Mutating a minibinder against a DUF2947 domain-containing protein

The target is a DUF2947 domain-containing protein: MNYITLDDYKKAWVFRHKDMPVSADDAANIKPMSLERAAVLWTTMVSREFDHPDFFDKTDWCGQDESYSQEVNWESAWENGDEQLPEAILAHLDWQANTTVYFCMGRDNIIETTFDVFKRNWQNFMFLADGSLLIGKKRNTVVQFLESGMAKLGEKPSA

The starting minibinder has 63 residues: NREIREAFARMAAELKGVTEDDLEMMRNFRQFLLDAGLTKAQVERELRSFGRSAKRLIRRAAR

Backbone model:
């Protein structure tokens, strides 16, 4: 079993918050992973050593400065109630609307959706977790969101 | 359970002026902590993370 239903996700209430409403159609495309699938994806694509973004260090590509080329503020846009992610983030990712995306909050906590659903509901996702790694399926660009309110824009290593 | 309730009460007191919807959010978060089987360190991390997110929501409402 690769996914659990959103209603069974332990923090599902974040996607029902009245200040950040999520349409029924979008909610149907927000797919929390089972613990087994999340662990496989995390250890394969994110980190073999650490289970949470707070612990990344230079032994993982996610913790290496050379993986990232730019830093931008996400927090101001969020606190302003902006409907869109900051333009620099959108430009860096350069993903199509139907790109499958993984919002990776930890080894046991990954949500799969599409980029358009993520973009429309980015405020819920950032409320759910302010430290995360956003990865696109078959895409090289990544964004690491940080609890500081900054986002690091980067790329997966080419090997 | 009592340690989680006391930590939550301290956080709720810091967020004075919150709406009824915010209180519902806090109750749901408390229930998540009680049900999730987290270690003490994981609970502390979740409390800090939720506290940051709640403060951002309050700042947004004030703008």
């Amino acid at each position: 079993m690769n996914y659990i239903t959103l209603d069974d996700y332990k923090k599902a209430w974040v996607f029902r918050h009245k200040d950040m409403p999520v349409s029924a159609d979008d909610a149907a495309n927000i797919k929390p992973m089972s613990l087994e699938r999340a662990a496989v994806l995390w250890t394969t694509m994110v980190s073999r050593e650490f289970d949470h973004p707070d612990f990344f260090d230079k032994t993982d590509w996610c913790g290496q400065d050379e993986s990232y080329s730019q830093e931008v503020n996400w927090e101001s846009a969020w606190e302003n109630g902006d409907e869109q992610l900051p333009e620099a983030i959108l430009a860096h990712l350069d993903w199509q609307a139907n790109t499958t995306v993984y919002f990776c909050m930890g080894r046991d906590n990954i949500i799969e959706t599409t980029f358009d659903v993520f973009k429309r509901n980015w405020q819920n996702f950032m409320f759910l977790a302010d430290g995360s790694l956003l990865i696109g399926k078959k895409r090289n660009t990544v964004v690491q969101f940080l609890e500081s309110g900054m986002a690091k824009l980067g790329e997966k290593p080419s090997a | 359970n009592r340690e989680i309730r006391e930590a939550f009460a301290r956080m709720a007191a810091e967020l004075k002026g919150v709406t009824e919807d915010d209180l519902e959010m806090m109750r749901n978060f408390r229930q998540f902590l009680l049900d999730a089987g987290l270690t003490k360190a994981q609970v502390e991390r979740e409390l800090r993370s939720f506290g940051r997110s709640a403060k951002r929501l309050i700042r947004r409402a004030a703008r």

All structures and binding effects described here are computed predictions, and none has been measured.

Trial 1 makes the binder mutation F32→Y, and predicted binding is greatly reduced relative to the parent, meaning the best design so far. In helix 2, F32 rests against target K10 and K11. Tyrosine adds only a hydroxyl, which may be hard to accommodate there, but the variant cannot be placed reliably on the target, so the cause is uncertain. The starting design remains the parent.

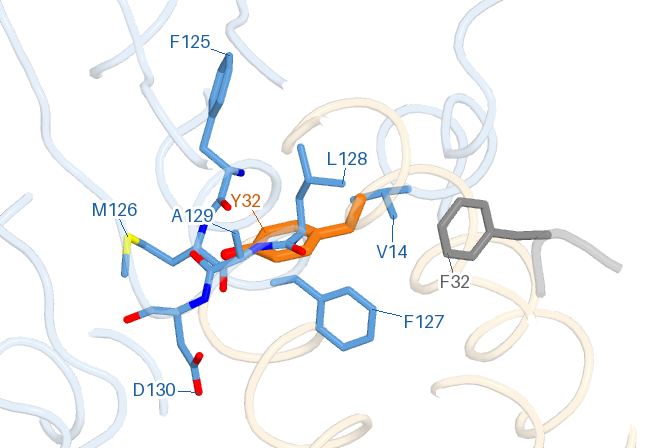
F32→Y overlaid on the parent's pose, with the old side chain gray, the new one orange and target residues, including V14, F127 and D130, blue. Each close-up shows one of several predicted models, with close polar atoms joined by dashes; the text goes by what most predictions agree on, which may be fewer bonds.

Trial 2, R56→M in helix 3, sharply reduces predicted binding. The arginine lies against target W74, W78 and E79, forms salt bridges with target E75 and D130, and hydrogen-bonds to the backbone of target E147. No dependable binding arrangement emerges with methionine, which probably lacks the charge and hydrogen-bond donors that this acidic patch needs.

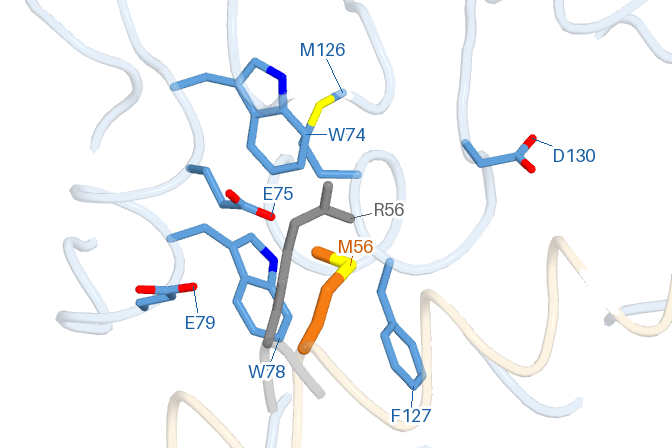
R56→M among target residues including W74, E75, W78 and D130.

Trial 3 combines R30→L + R60→M, and predicted binding falls far below the parent's. Binder R30, in helix 2, has no lasting target contact. Binder R60, in helix 3, hydrogen-bonds to target Q123 and the backbone of target D19 while lying against target W78, E79 and G81. Methionine cannot donate those bonds, making position 60 the likelier cause, though the mutations are not separated and the variant's placement is uncertain.

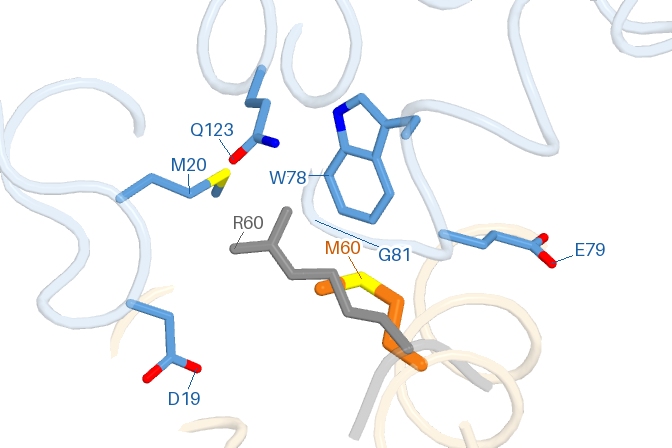
R60→M overlaid on the parent's pose, near target D19, W78, E79 and Q123.

With A36→H + R60→Y in trial 4, predicted binding is again greatly reduced. Binder A36, in helix 2, makes no consistent contact, and the variant has no well-defined position on the target. Together with trial 3, this suggests that neither a hydrophobic chain nor an aromatic ring replaces binder R60, although a second mutation clouds both comparisons.

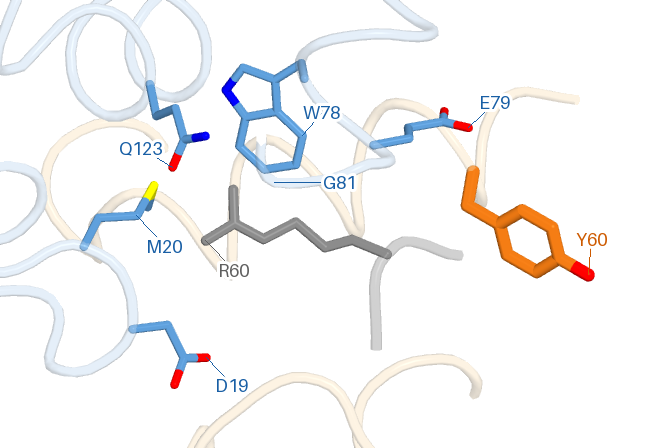
R60→Y overlaid on the parent's pose, beside target D19, W78, E79 and Q123.

Trial 5, R59→N in helix 3, leaves predicted binding essentially unchanged. Salt bridges with target E75 and E79 give way to a hydrogen bond with E79, against which the asparagine still rests. Binder R60 also loses its bond to the target D19 backbone. The charge at position 59 appears dispensable, but the mutation is not carried forward.

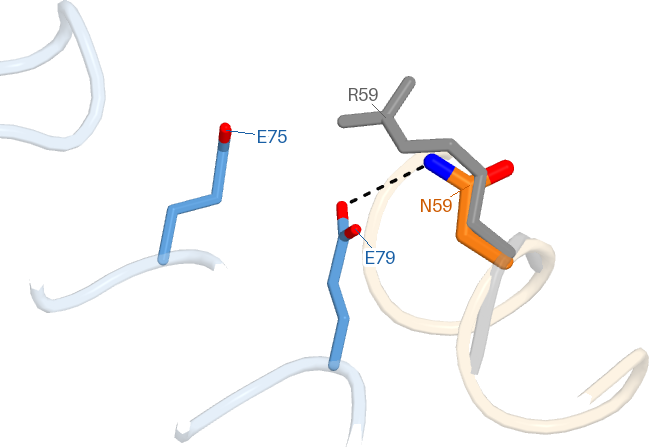
R59→N with target E75 and E79.

In trial 6, A36→S + A54→I improves predicted binding. The serine in helix 2 now grazes target K10, while the isoleucine in helix 3 only brushes target F127, as alanine did. Such faint contacts do not explain the gain, and neither mutation can be credited alone. Both enter the new parent.

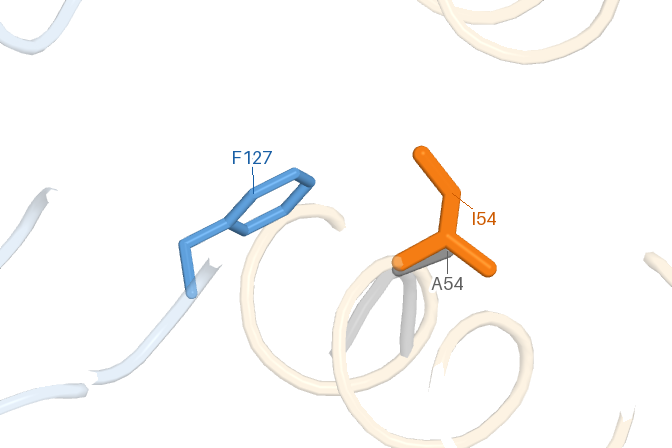
A54→I beside target F127.

Trial 7 changes neighbors in helix 3, R56→K + L57→G, with a large reduction in predicted binding. Lysine keeps the salt bridges to target E75 and D130 but loses contact with target W74 and the bond to the target E147 backbone. Glycine gives up nearly all of leucine's packing against target W78 and F127, and may also loosen the helix. Elsewhere, binder E24 gains a salt bridge to target K18, and binder R60 loses its bond to target D19. Either mutation could account for the drop.

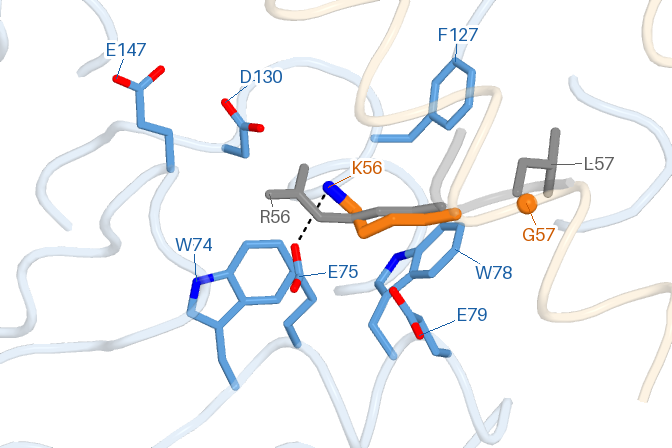
R56→K + L57→G with target residues including W74, E75, W78, F127 and D130.

Trial 8 pairs F29→S + F50→Y, and predicted binding is much reduced. In helix 2, serine trades the ring's packing against target W13 for a hydrogen bond to it. In helix 3, tyrosine keeps phenylalanine's contacts with target W13 and F127. Binder M25 also parts from target F127, and binder F32 from target K11. The hydrophobic cluster around target W13 seems to loosen, though each mutation's share is unknown.

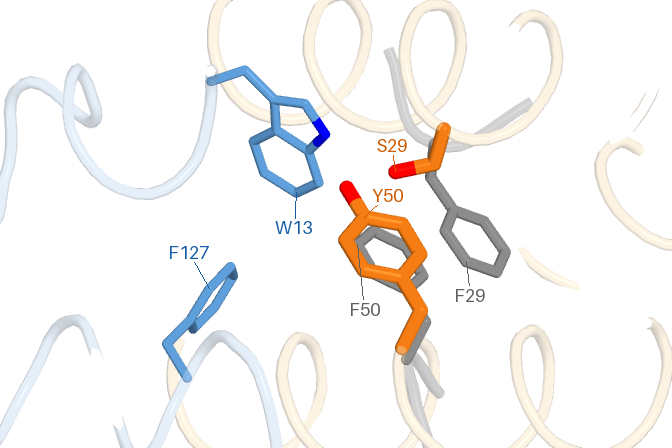
F29→S + F50→Y around target W13 and F127.

For F32→D + S53→Y in trial 9, predicted binding drops steeply. The parent has F32 against target K10 and K11, while its small S53, in helix 3, sits against target F127 and hydrogen-bonds to that residue's backbone. Aspartate removes a hydrophobic surface and tyrosine may crowd a close approach, but without a trustworthy model of the complex both explanations are tentative.

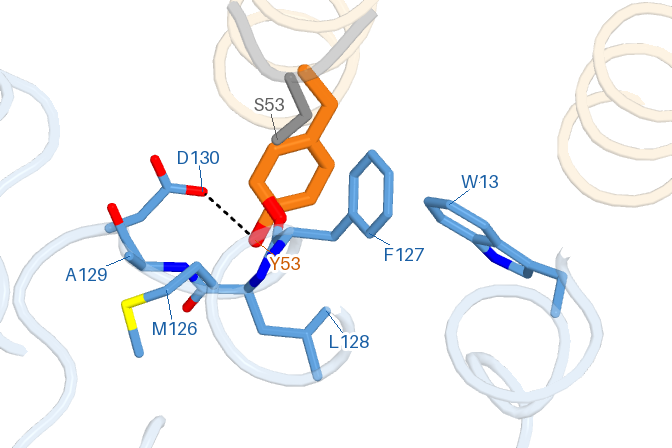
S53→Y near target W13, M126, F127 and D130.

Trial 10 makes I54→M, and predicted binding is improved. Where isoleucine only skimmed target F127, methionine packs against it, plausibly because a longer, flexible chain reaches the ring more easily. The gain comes despite binder D22 moving near the similarly charged target D19. The M54 variant becomes the parent.

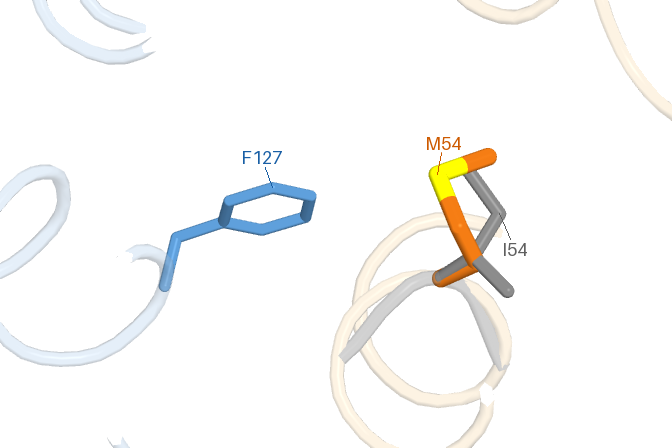
I54→M beside target F127.

F29→I, in trial 11, reduces predicted binding. Isoleucine still touches target W13, while binder R63 loses contact with target N80 and binder D22 moves away from target D19. These shifts offer no clear explanation, but a broad aromatic ring may fit the tryptophan better than a smaller side chain, which would also agree with trial 8.

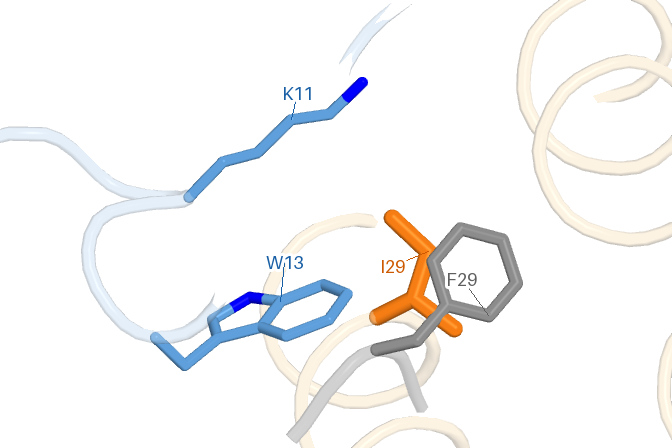
F29→I with target K11 and W13.

Trial 12 introduces D21→L + E46→K, and predicted binding is far lower. In the parent, D21 in helix 2 forms a salt bridge with target K18, and E46 in helix 3 forms one with target K11. The variant finds no reliable position on the target. Removing both acids and putting a positive charge opposite target K11 probably spoils the charge match, though the individual effects are unresolved.

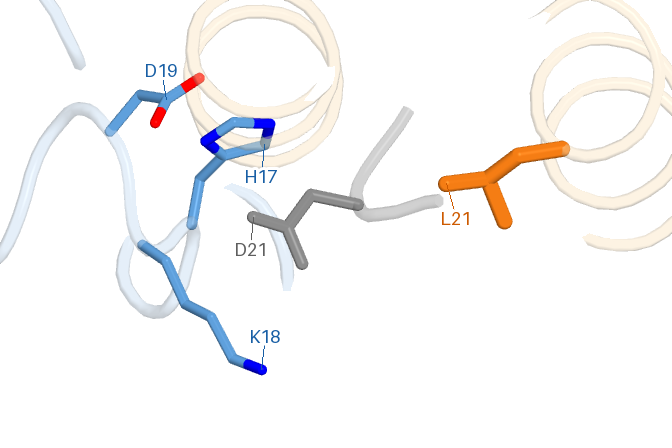
D21→L overlaid on the parent's pose, near target H17, K18 and D19.

In trial 13, D21→E + A61→R gives improved predicted binding. Glutamate exchanges the salt bridge with target K18 for a hydrogen bond to its backbone, touches target H17 as well as K18, and no longer sits close to the acidic target D19. In helix 3, arginine forms a salt bridge with that same D19, where alanine had no regular contact. Binder R63 also gains packing and a salt bridge with target E79. A better charge balance around target D19 may be responsible, and both mutations pass into the parent.

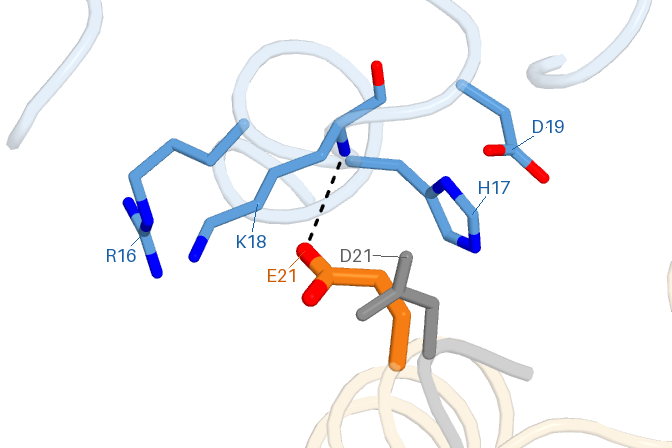
D21→E alongside target R16, H17, K18 and D19.

Trial 14, F32→I, lowers predicted binding. Isoleucine keeps the contact with target K10 but not K11, which binder F29 now touches. Binder E21 swaps its backbone bond to target K18 for a salt bridge, and binder E21 and D22 both lose contact with target H17. Since tyrosine also did poorly, the site seems to prefer the particular shape and nonpolar edge of phenylalanine.

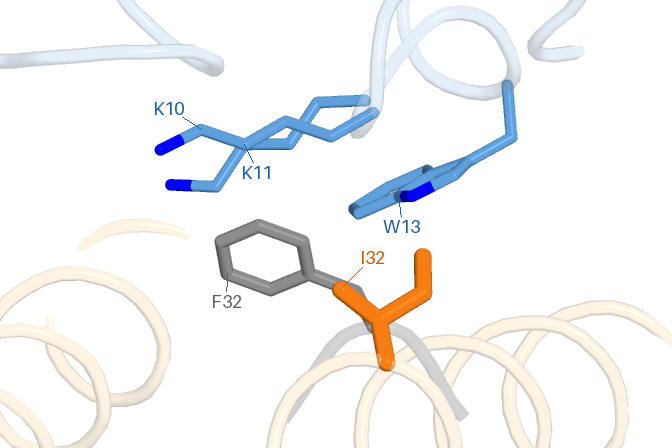
F32→I with target K10, K11 and W13.

Trial 15 makes the reversion E21→D, and predicted binding is about the same. The shorter acid still lies against target H17 and K18 but loses the backbone hydrogen bond. That bond apparently matters little, which points to binder R61 as the main source of the gain in trial 13. The parent keeps E21.

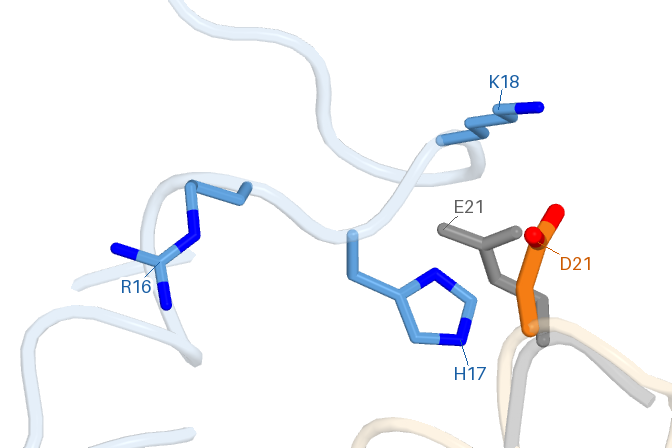
E21→D beside target R16, H17 and K18.

Trial 16 combines E21→D + M54→A, and predicted binding is strongly reduced. Aspartate makes the same contacts as in trial 15, while alanine hardly reaches target F127. Because E21→D alone was neutral in this parent, the loss most likely comes from removing methionine's packing against that ring.

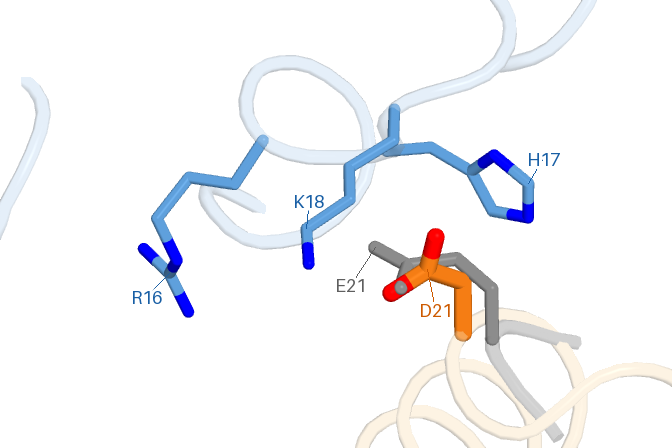
E21→D in the double mutant, with target R16, H17 and K18.

With D35→E in trial 17, predicted binding is effectively unchanged. Neither acid at this helix 2 position engages the target consistently. Binder R63 loses its packing and salt bridge with target E79 at no evident cost, suggesting that this contact is secondary. The mutation is not kept.

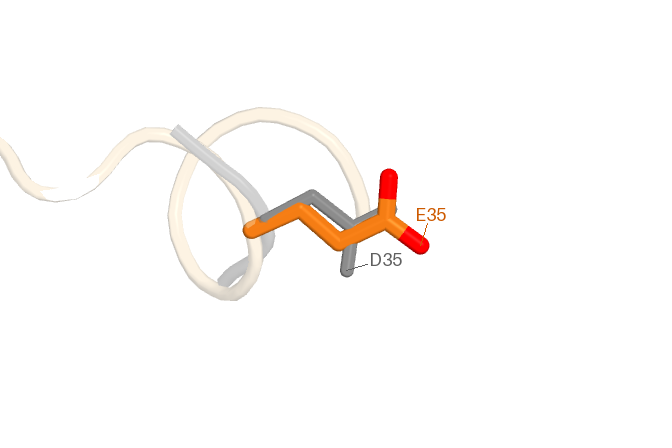
D35→E, with no target residue near enough to draw.

Trial 18 makes M25→N in helix 2, and predicted binding is reduced. Methionine spans target W13, H17 and F127, whereas asparagine touches W13 and hydrogen-bonds to H17 but falls short of F127. Binder E21 and D22 lose their contacts with target H17, and binder R60 gains a bond to the target W78 backbone. The new polar bonds apparently do not repay the lost contacts, so M25 stays.

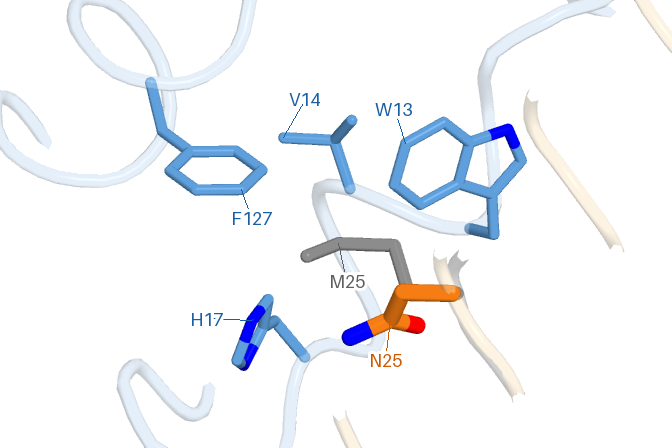
M25→N among target W13, V14, H17 and F127.

The best design is the one from trial 13, carrying D21→E + A36→S + A54→M + A61→R. Its predicted binding is greatly improved over the start, and its interface is modelled with confidence. Its sequence is: NREIREAFARMAAELKGVTEEDLEMMRNFRQFLLDSGLTKAQVERELRSFGRSMKRLIRRRAR

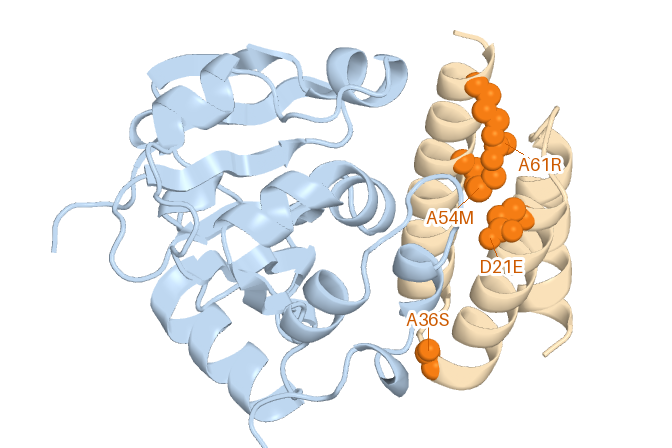
The final complex, with the target pale blue, the binder pale orange and side chains that differ from the start as orange spheres.

Against this target, the predictions favor a hydrophobic face over target W13 and F127. On the binder, that means long, flexible methionines at 25 and 54 and phenylalanine at 29, with another phenylalanine at 32 against target K10 and K11. Binder F50, the small S53 and L57 complete this face, although they were changed only alongside other residues.

Around that face, the predictions favor matching charges: binder arginines at 56 and 60 for the acidic, aromatic patch around target W78, probably arginine at 61 for target D19, and, on weaker evidence, acids at 21 and 46 facing target K18 and K11. Either acid serves at binder positions 21 and 35, and asparagine is tolerated at 59. The changes to avoid are shortening the hydrophobic side chains or making them polar, replacing binder R56 or R60, and stripping the acids that face the target's lysines.